Reading the interface between an antibody Fv and a DUF4274 protein

The starting design was an antibody Fv, modelled against a DUF4274 domain-containing protein from Bacillales.

Target sequence: MDDILYDESEQKRCKKIKRLDSSVLLHAVVNGYNWDDGPEAMIVAFENPACATITLFDLYERMDADYWLEMDEEEIAESEERKRWRMLAMQLKEKLADE

Starting design: VH: QVQLVQSGAEVKKPGSSVKVSCKASGGRSGSYSFGWVRQAPGQGLEWVGSVFATLRYTNYARKFQGRVTITADKSSNIAYMELTSLRFEDTAVYYCARREPYRISDTIFRGIRGLDVWGQGTTVTVSS VL: QSALTQPPSASGSPGQSVTISCTGTYNDGGYPDYVSWYQQHAGKVPKLMIFEDSERPSGVPDRFSGSKSGNTASLTVSGLQAEDEADYYCSSDADYSRTIVFGGGTKLTVL

Structure prediction before any mutation:
Amino acid sequence: MDDILYDESEQKRCKKIKRLDSSVLLHAVVNGYNWDDGPEAMIVAFENPACATITLFDLYERMDADYWLEMDEEEIAESEERKRWRMLAMQLKEKLADE
Amino acid sequence: QVQLVQSGAEVKKPGSSVKVSCKASGGRSGSYSFGWVRQAPGQGLEWVGSVFATLRYTNYARKFQGRVTITADKSSNIAYMELTSLRFEDTAVYYCARREPYRISDTIFRGIRGLDVWGQGTTVTVSS
Amino acid sequence: QSALTQPPSASGSPGQSVTISCTGTYNDGGYPDYVSWYQQHAGKVPKLMIFEDSERPSGVPDRFSGSKSGNTASLTVSGLQAEDEADYYCSSDADYSRTIVFGGGTKLTVL
Repeated sequence: MDDILYDESEQKRCKKIKRLDSSVLLHAVVNGYNWDDGPEAMIVAFENPACATITLFDLYERMDADYWLEMDEEEIAESEERKRWRMLAMQLKEKLADE
Repeated sequence: QVQLVQSGAEVKKPGSSVKVSCKASGGRSGSYSFGWVRQAPGQGLEWVGSVFATLRYTNYARKFQGRVTITADKSSNIAYMELTSLRFEDTAVYYCARREPYRISDTIFRGIRGLDVWGQGTTVTVSS
Repeated sequence: QSALTQPPSASGSPGQSVTISCTGTYNDGGYPDYVSWYQQHAGKVPKLMIFEDSERPSGVPDRFSGSKSGNTASLTVSGLQAEDEADYYCSSDADYSRTIVFGGGTKLTVL
């Protein structure tokens, strides 16, 4: 069970980000994120209602959302991490498009 | 690496329009975001505007609002900047530029918050 | 964001250091703006020298350094060489609209 669960560090990061109520702190989190740590913390940041639109534009650029949107379906299906990055990219596109 | 290649020099009359193209080649990584910067003879750099092709989001510097249209075609990797109602003071070199993420793998990459790739520039001369 | 103010010129002798200032509103307790620096030799395209206030792209020598404190960003060129003679522009992201603002430029002369 523990080997299957999230890294305690990842769970801790996600919990902290979910509890943030400061748009400025969320902006700093997104712009300072270590991308080696995977998509989950950034999904939590996106879902936080305090996250400002300017921060979401930065997230879109910094995660290279078009890279995930352009990857073909067969390649996306190869891992859960890729699926989660694609999902975040699609949600960002939906929220930010035509603004 | 990504290269930006622009269309050739243009000579235009006042009141006409110009459309400059910028083709990105050499990669598929990074956003389809294209920025445009101009430089009049002997003058500094001036922001014109940008487009995020996927988002269909454009920004235009207030000075150009109503006269500039910036577009991009994702399938060909070409961006365009069209400037209408040309004046003598629109004589400048027009550069396209973009931010390019550095990528080692899916999960090891760095965005550069600066215009690190520049086209060669397109000279637009507005003359009677 | 506010206009960015640079001195119109700067100079130094080979081997010396020169600092070019860029004054604007970068951080007043809200969202920080990121400052970049561009080098432009006569007749050439601009080249990114510093991004995110102090970071160097690959291939830019470490004698180019950037800093930002309060409302002033600075580019320091140490160990001046003849090829450093160029125009230097600062820039920042101006606001939510993602408009970029450039400084007026500084002509650096190597004596």

The effects described here came from structure prediction, like the poses themselves, and real binding may differ. Binder residues carry H: (heavy) or L: (light), target residues have no prefix, and numbering runs sequentially along each chain.

The Fv sat on a largely helical, acidic surface. CDR-H2 lay against Phe57, CDR-H3 reached from Asp58 across to Trp35 and Arg82, and the light chain covered His27 and Ile54. Each candidate was built on the baseline, the best design up to that point.

Candidate 1. The H:L55A variant was predicted to bind far less tightly than the baseline. In CDR-H2, H:Leu55 had nestled among Phe57, Tyr60, Lys93, Leu96 and Ala97, with a backbone hydrogen bond to Asp98. Alanine gave no reliable pose, probably because a methyl group cannot fill this largely nonpolar pocket.

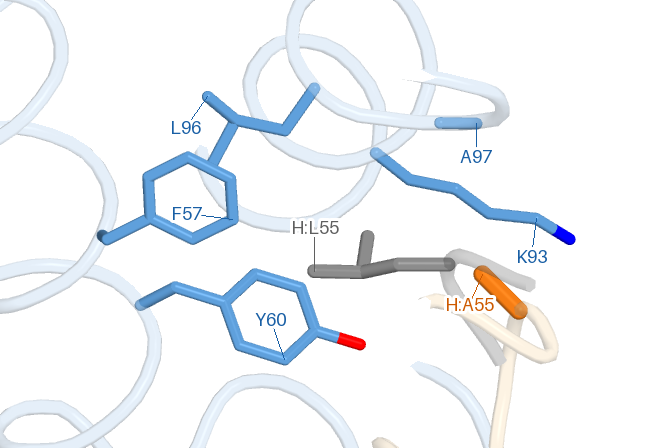
H:L55A laid onto the earlier pose near Phe57, Tyr60 and Leu96, with the old side chain gray, the new one orange and target residues blue. The close-ups each come from a single predicted structure, whose polar contacts are dashed; the text goes by what most predictions agree on, which may be fewer bonds.

Candidate 2. Introducing H:S29F, H:P101R and L:Y31H sharply lowered predicted affinity. In CDR-L1, L:Tyr31 had covered Ser23, Val24, His27 and Ile54, whereas histidine kept only Ile54. H:Arg101 traded proline's packing on Asp64 for a hydrogen bond to the Arg62 backbone, and H:Phe29 found no stable partner. The shrunken light-chain contact may have mattered, but was not tested alone.

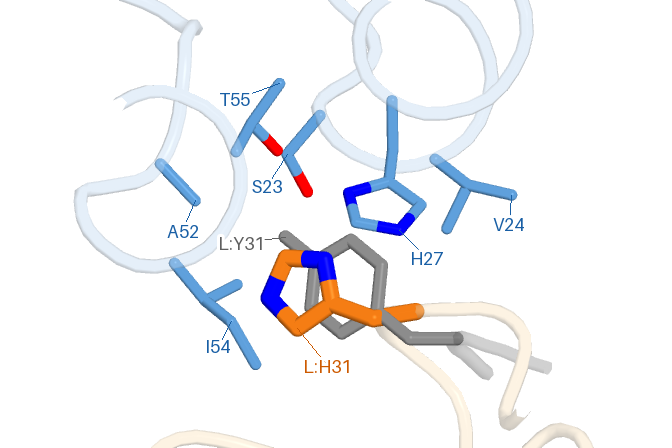
L:Y31H beside Ser23, Val24, His27 and Ile54.

Candidate 3. H:L55N greatly weakened predicted binding, and the model could not place the binder with confidence. Asparagine is close to leucine in size but polar, so the pocket by Phe57 and Leu96 seemed to need nonpolar character as well as bulk.

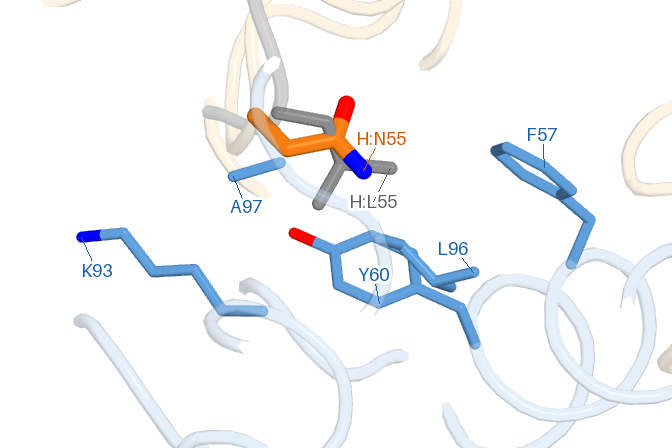
H:L55N laid onto the earlier pose among Phe57, Tyr60, Lys93 and Leu96.

Candidate 4. The variant with H:S29G, H:L55M and H:Y57N was expected to bind much less tightly, and again lacked a dependable pose. Methionine is nonpolar but lacks leucine's branching, and asparagine removed a ring that had rested on Phe57 and Glu99. Either could have unsettled CDR-H2, and the glycine could not be ruled out.

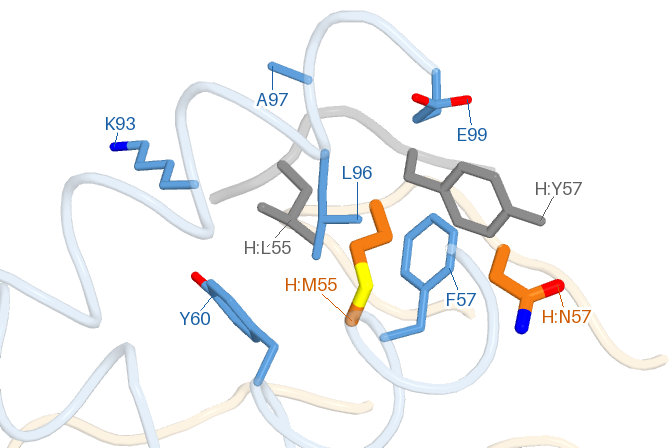
H:L55M and H:Y57N with Phe57, Tyr60, Leu96 and Glu99.

Candidate 5. Introducing H:S29K raised predicted affinity. This CDR-H1 serine had only grazed Asp64, while lysine reached out to lie against Glu70, although H:Asp106 lost touch with Trp68. A long, positive side chain plausibly suited this acidic edge. The candidate became the baseline.

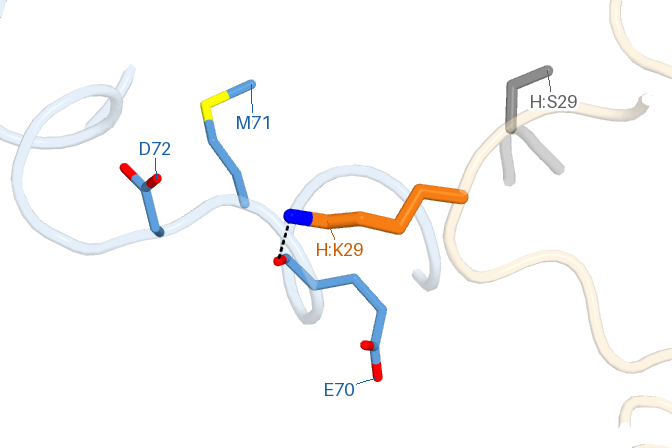
H:S29K near Glu70, Met71 and Asp72, with the old binder laid onto the new pose.

Candidate 6. H:Y32H, H:F52L, H:G111T and L:D95T together strengthened predicted binding. Like tyrosine, H:His32 lay against Asp66, but it also hydrogen-bonded to Glu70. H:Leu52 kept the contact with Glu61, H:Thr111 packed against Arg62 where glycine had made backbone hydrogen bonds, and L:Thr95 brushed His27 and Ile54. H:Asp106 regained its contacts with Tyr67 and Trp68. A new hydrogen bond and one less negative charge may have helped, though no mutation could be credited alone. All four were carried forward.

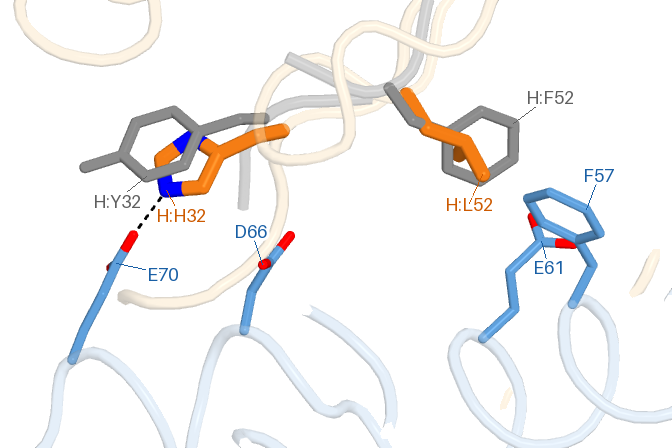
H:Y32H and H:F52L with Phe57, Glu61, Asp66 and Glu70.

Candidate 7. The variant with H:Y57F, H:D106N, H:F109V and L:R98F was predicted to bind far less tightly. In CDR-H3, H:Asn106 lost aspartate's salt bridge to Arg82 and its hold on Tyr67 and Trp68, while H:Val109 no longer reached Trp35 or Met63. In CDR-L3, L:Phe98 gave up arginine's salt bridges to Asp58 and Glu61. H:Phe57 still touched the target's Phe57, so lost charge pairing and CDR-H3 packing were likelier causes.

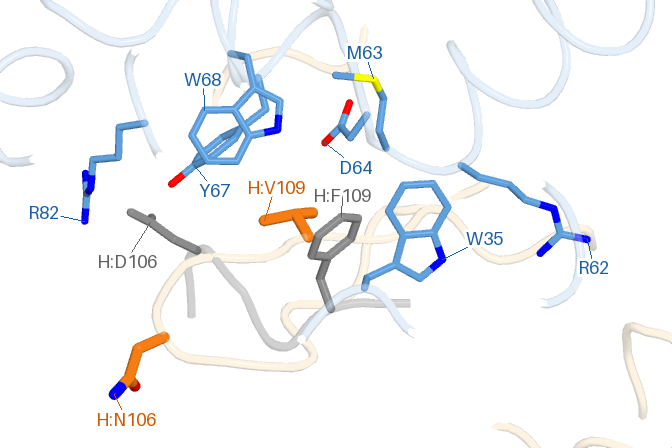
H:F109V and H:D106N with Trp35, Met63, Tyr67, Trp68 and Arg82.

Candidate 8. Introducing H:H32F, H:Y57V and L:R98H steeply lowered computed affinity. H:Val57 still met Phe57, but H:Phe32 lost Asp66 and the hydrogen bond to Glu70. L:His98, shorter than arginine and mostly uncharged, held none of its partners. Both losses suggested that these carboxylates preferred a hydrogen-bond donor or positive charge within reach.

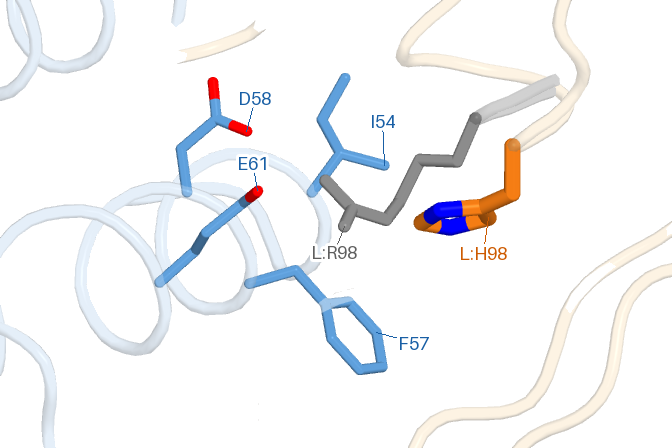
L:R98H beside Ile54, Phe57, Asp58 and Glu61.

Candidate 9. H:R103K left predicted binding about unchanged, and was not kept. The CDR-H3 arginine had paired with Asp64 and rested on Tyr67, whereas lysine made no lasting contact. H:Ser31 picked up Asp64, and H:Ile108 met Trp35 and Trp68, which perhaps compensated.

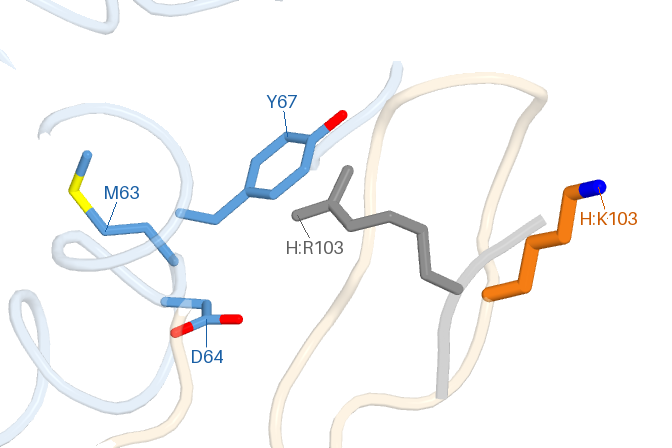
H:R103K near Met63, Asp64 and Tyr67.

Candidate 10. The H:R113S variant was expected to bind about as well as the baseline, which stayed in place. This CDR-H3 arginine had formed a salt bridge with Asp58 but also pressed against the like-charged Arg62. Serine only skimmed Arg62, so losing an attraction and a repulsion may have cancelled out.

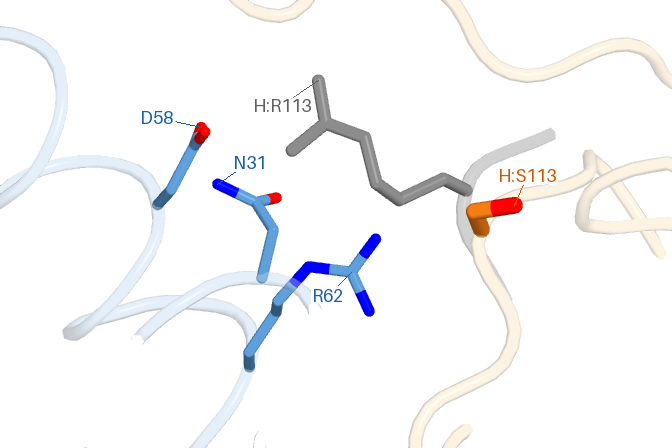
H:R113S near Asn31, Asp58 and Arg62.

Candidate 11. Introducing H:R103G, L:G29Y, L:E52D and L:Y96R lowered predicted affinity. L:Asp52 preserved the salt bridge to Arg62, and L:Tyr29 and L:Arg96 stayed marginal. H:Gly103 lost Asp64 and Tyr67, and nearby H:Pro101 and H:Asp106 shed contacts too. Since lysine had also lost those partners without penalty, a more flexible CDR-H3 or the accompanying mutations offered better explanations.

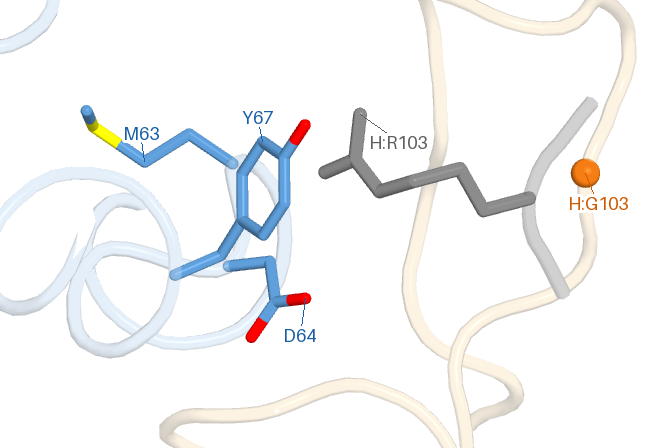
H:R103G near Met63, Asp64 and Tyr67.

Candidate 12. H:G30T, H:L55F and H:P101S greatly weakened modelled binding. H:Phe55 touched the same pocket residues as leucine, but the backbone bond to Asp98 vanished, as did the salt bridge from H:Arg56. H:Thr30 lost glycine's backbone bond to Glu70, and H:His32 let go too, while H:Ser101 hydrogen-bonded to Asp64. Added bulk may have displaced both CDR-H1 and CDR-H2.

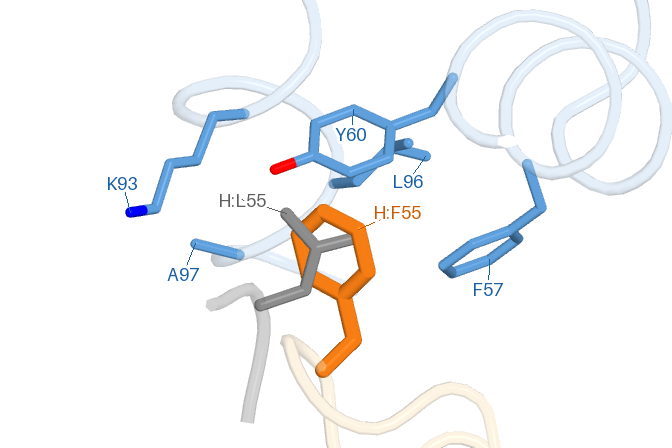
H:L55F among Phe57, Tyr60, Lys93, Leu96 and Ala97.

Candidate 13. The variant with H:S31R, H:T111F, L:Y31V and L:R98F was predicted to bind much less tightly. H:Arg31 hardly engaged Asp64 or Asp66, and H:Phe111 added Glu61 to its Arg62 contact. However, L:Val31 kept only His27, and L:Phe98 lost all of arginine's partners. These light-chain losses echoed earlier candidates, though neither was isolated.

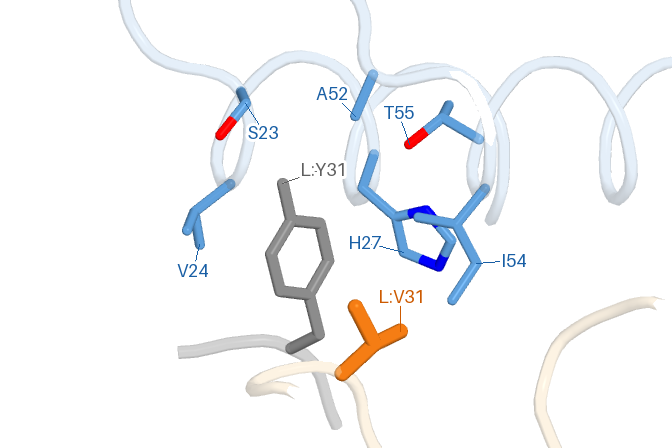
L:Y31V beside Ser23, Val24, His27 and Ile54.

Candidate 14. Introducing H:I108T, H:R113Y and L:Y96M raised predicted affinity. H:Tyr113 hydrogen-bonded to Asn31 and Asp58 and lay against Arg62, plausibly keeping arginine's reach without its repulsion. H:Thr108 met Asp36 where isoleucine had had no steady partner, and neighbouring H:Phe109 gained Trp85 and a backbone bond to Asp36. L:Met96 settled on His27, where tyrosine had only brushed Ile54. The three entered the baseline together, their separate shares unknown.

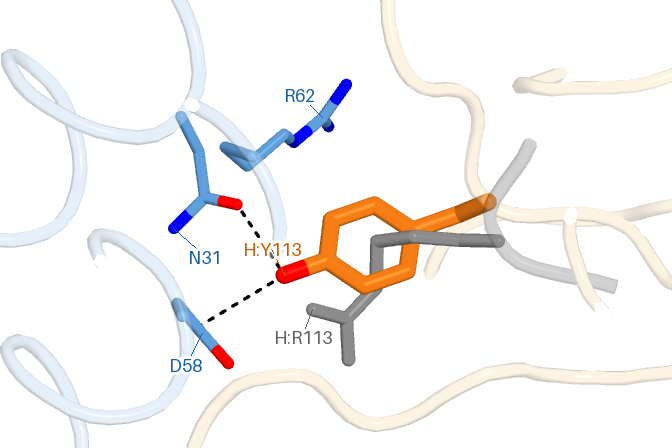
H:R113Y with Asn31, Asp58 and Arg62.

Candidate 15. H:T107H left predicted binding essentially unchanged, and was not kept. In CDR-H3, threonine had touched Glu81, while histidine hydrogen-bonded to Tyr67 and Arg82. H:Thr108 and H:Phe109 lost Asp36, which may have offset the gain.

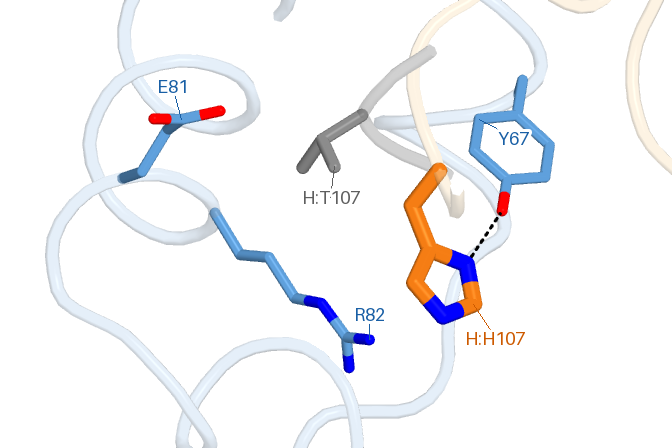
H:T107H near Tyr67, Glu81 and Arg82.

The best design was candidate 14, with a confidently modelled interface and far stronger predicted binding than the start. It carried H:S29K, H:Y32H, H:F52L, H:I108T, H:G111T, H:R113Y, L:D95T and L:Y96M.

Final design: VH: QVQLVQSGAEVKKPGSSVKVSCKASGGRKGSHSFGWVRQAPGQGLEWVGSVLATLRYTNYARKFQGRVTITADKSSNIAYMELTSLRFEDTAVYYCARREPYRISDTTFRTIYGLDVWGQGTTVTVSS VL: QSALTQPPSASGSPGQSVTISCTGTYNDGGYPDYVSWYQQHAGKVPKLMIFEDSERPSGVPDRFSGSKSGNTASLTVSGLQAEDEADYYCSSDATMSRTIVFGGGTKLTVL

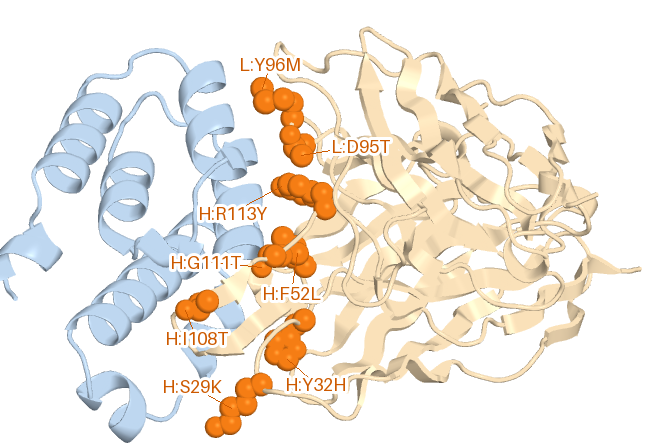
The final complex, with the target pale blue, the binder pale orange and side chains that differ from the start as orange spheres.

For this target, the predictions most clearly favored H:Leu55 in the pocket lined by Phe57, Tyr60, Lys93 and Leu96. They also favored positive or hydrogen-bonding side chains facing the acidic surface, with H:Lys29 and H:His32 by Glu70 and L:Arg98 by Asp58 and Glu61. Grouped mutations pointed, less firmly, to aromatic rings at L:Tyr31 by His27 and H:Phe109 by Trp35, an acid at H:Asp106 opposite Arg82, and a long, neutral donor at H:Tyr113 beside Arg62. H:Arg103 and H:Thr107 each tolerated a substitution. The changes to avoid were shrinking H:Leu55 or making it polar, and probably also any other replacement there, removing the charge of L:Arg98, or trimming the aromatic contacts.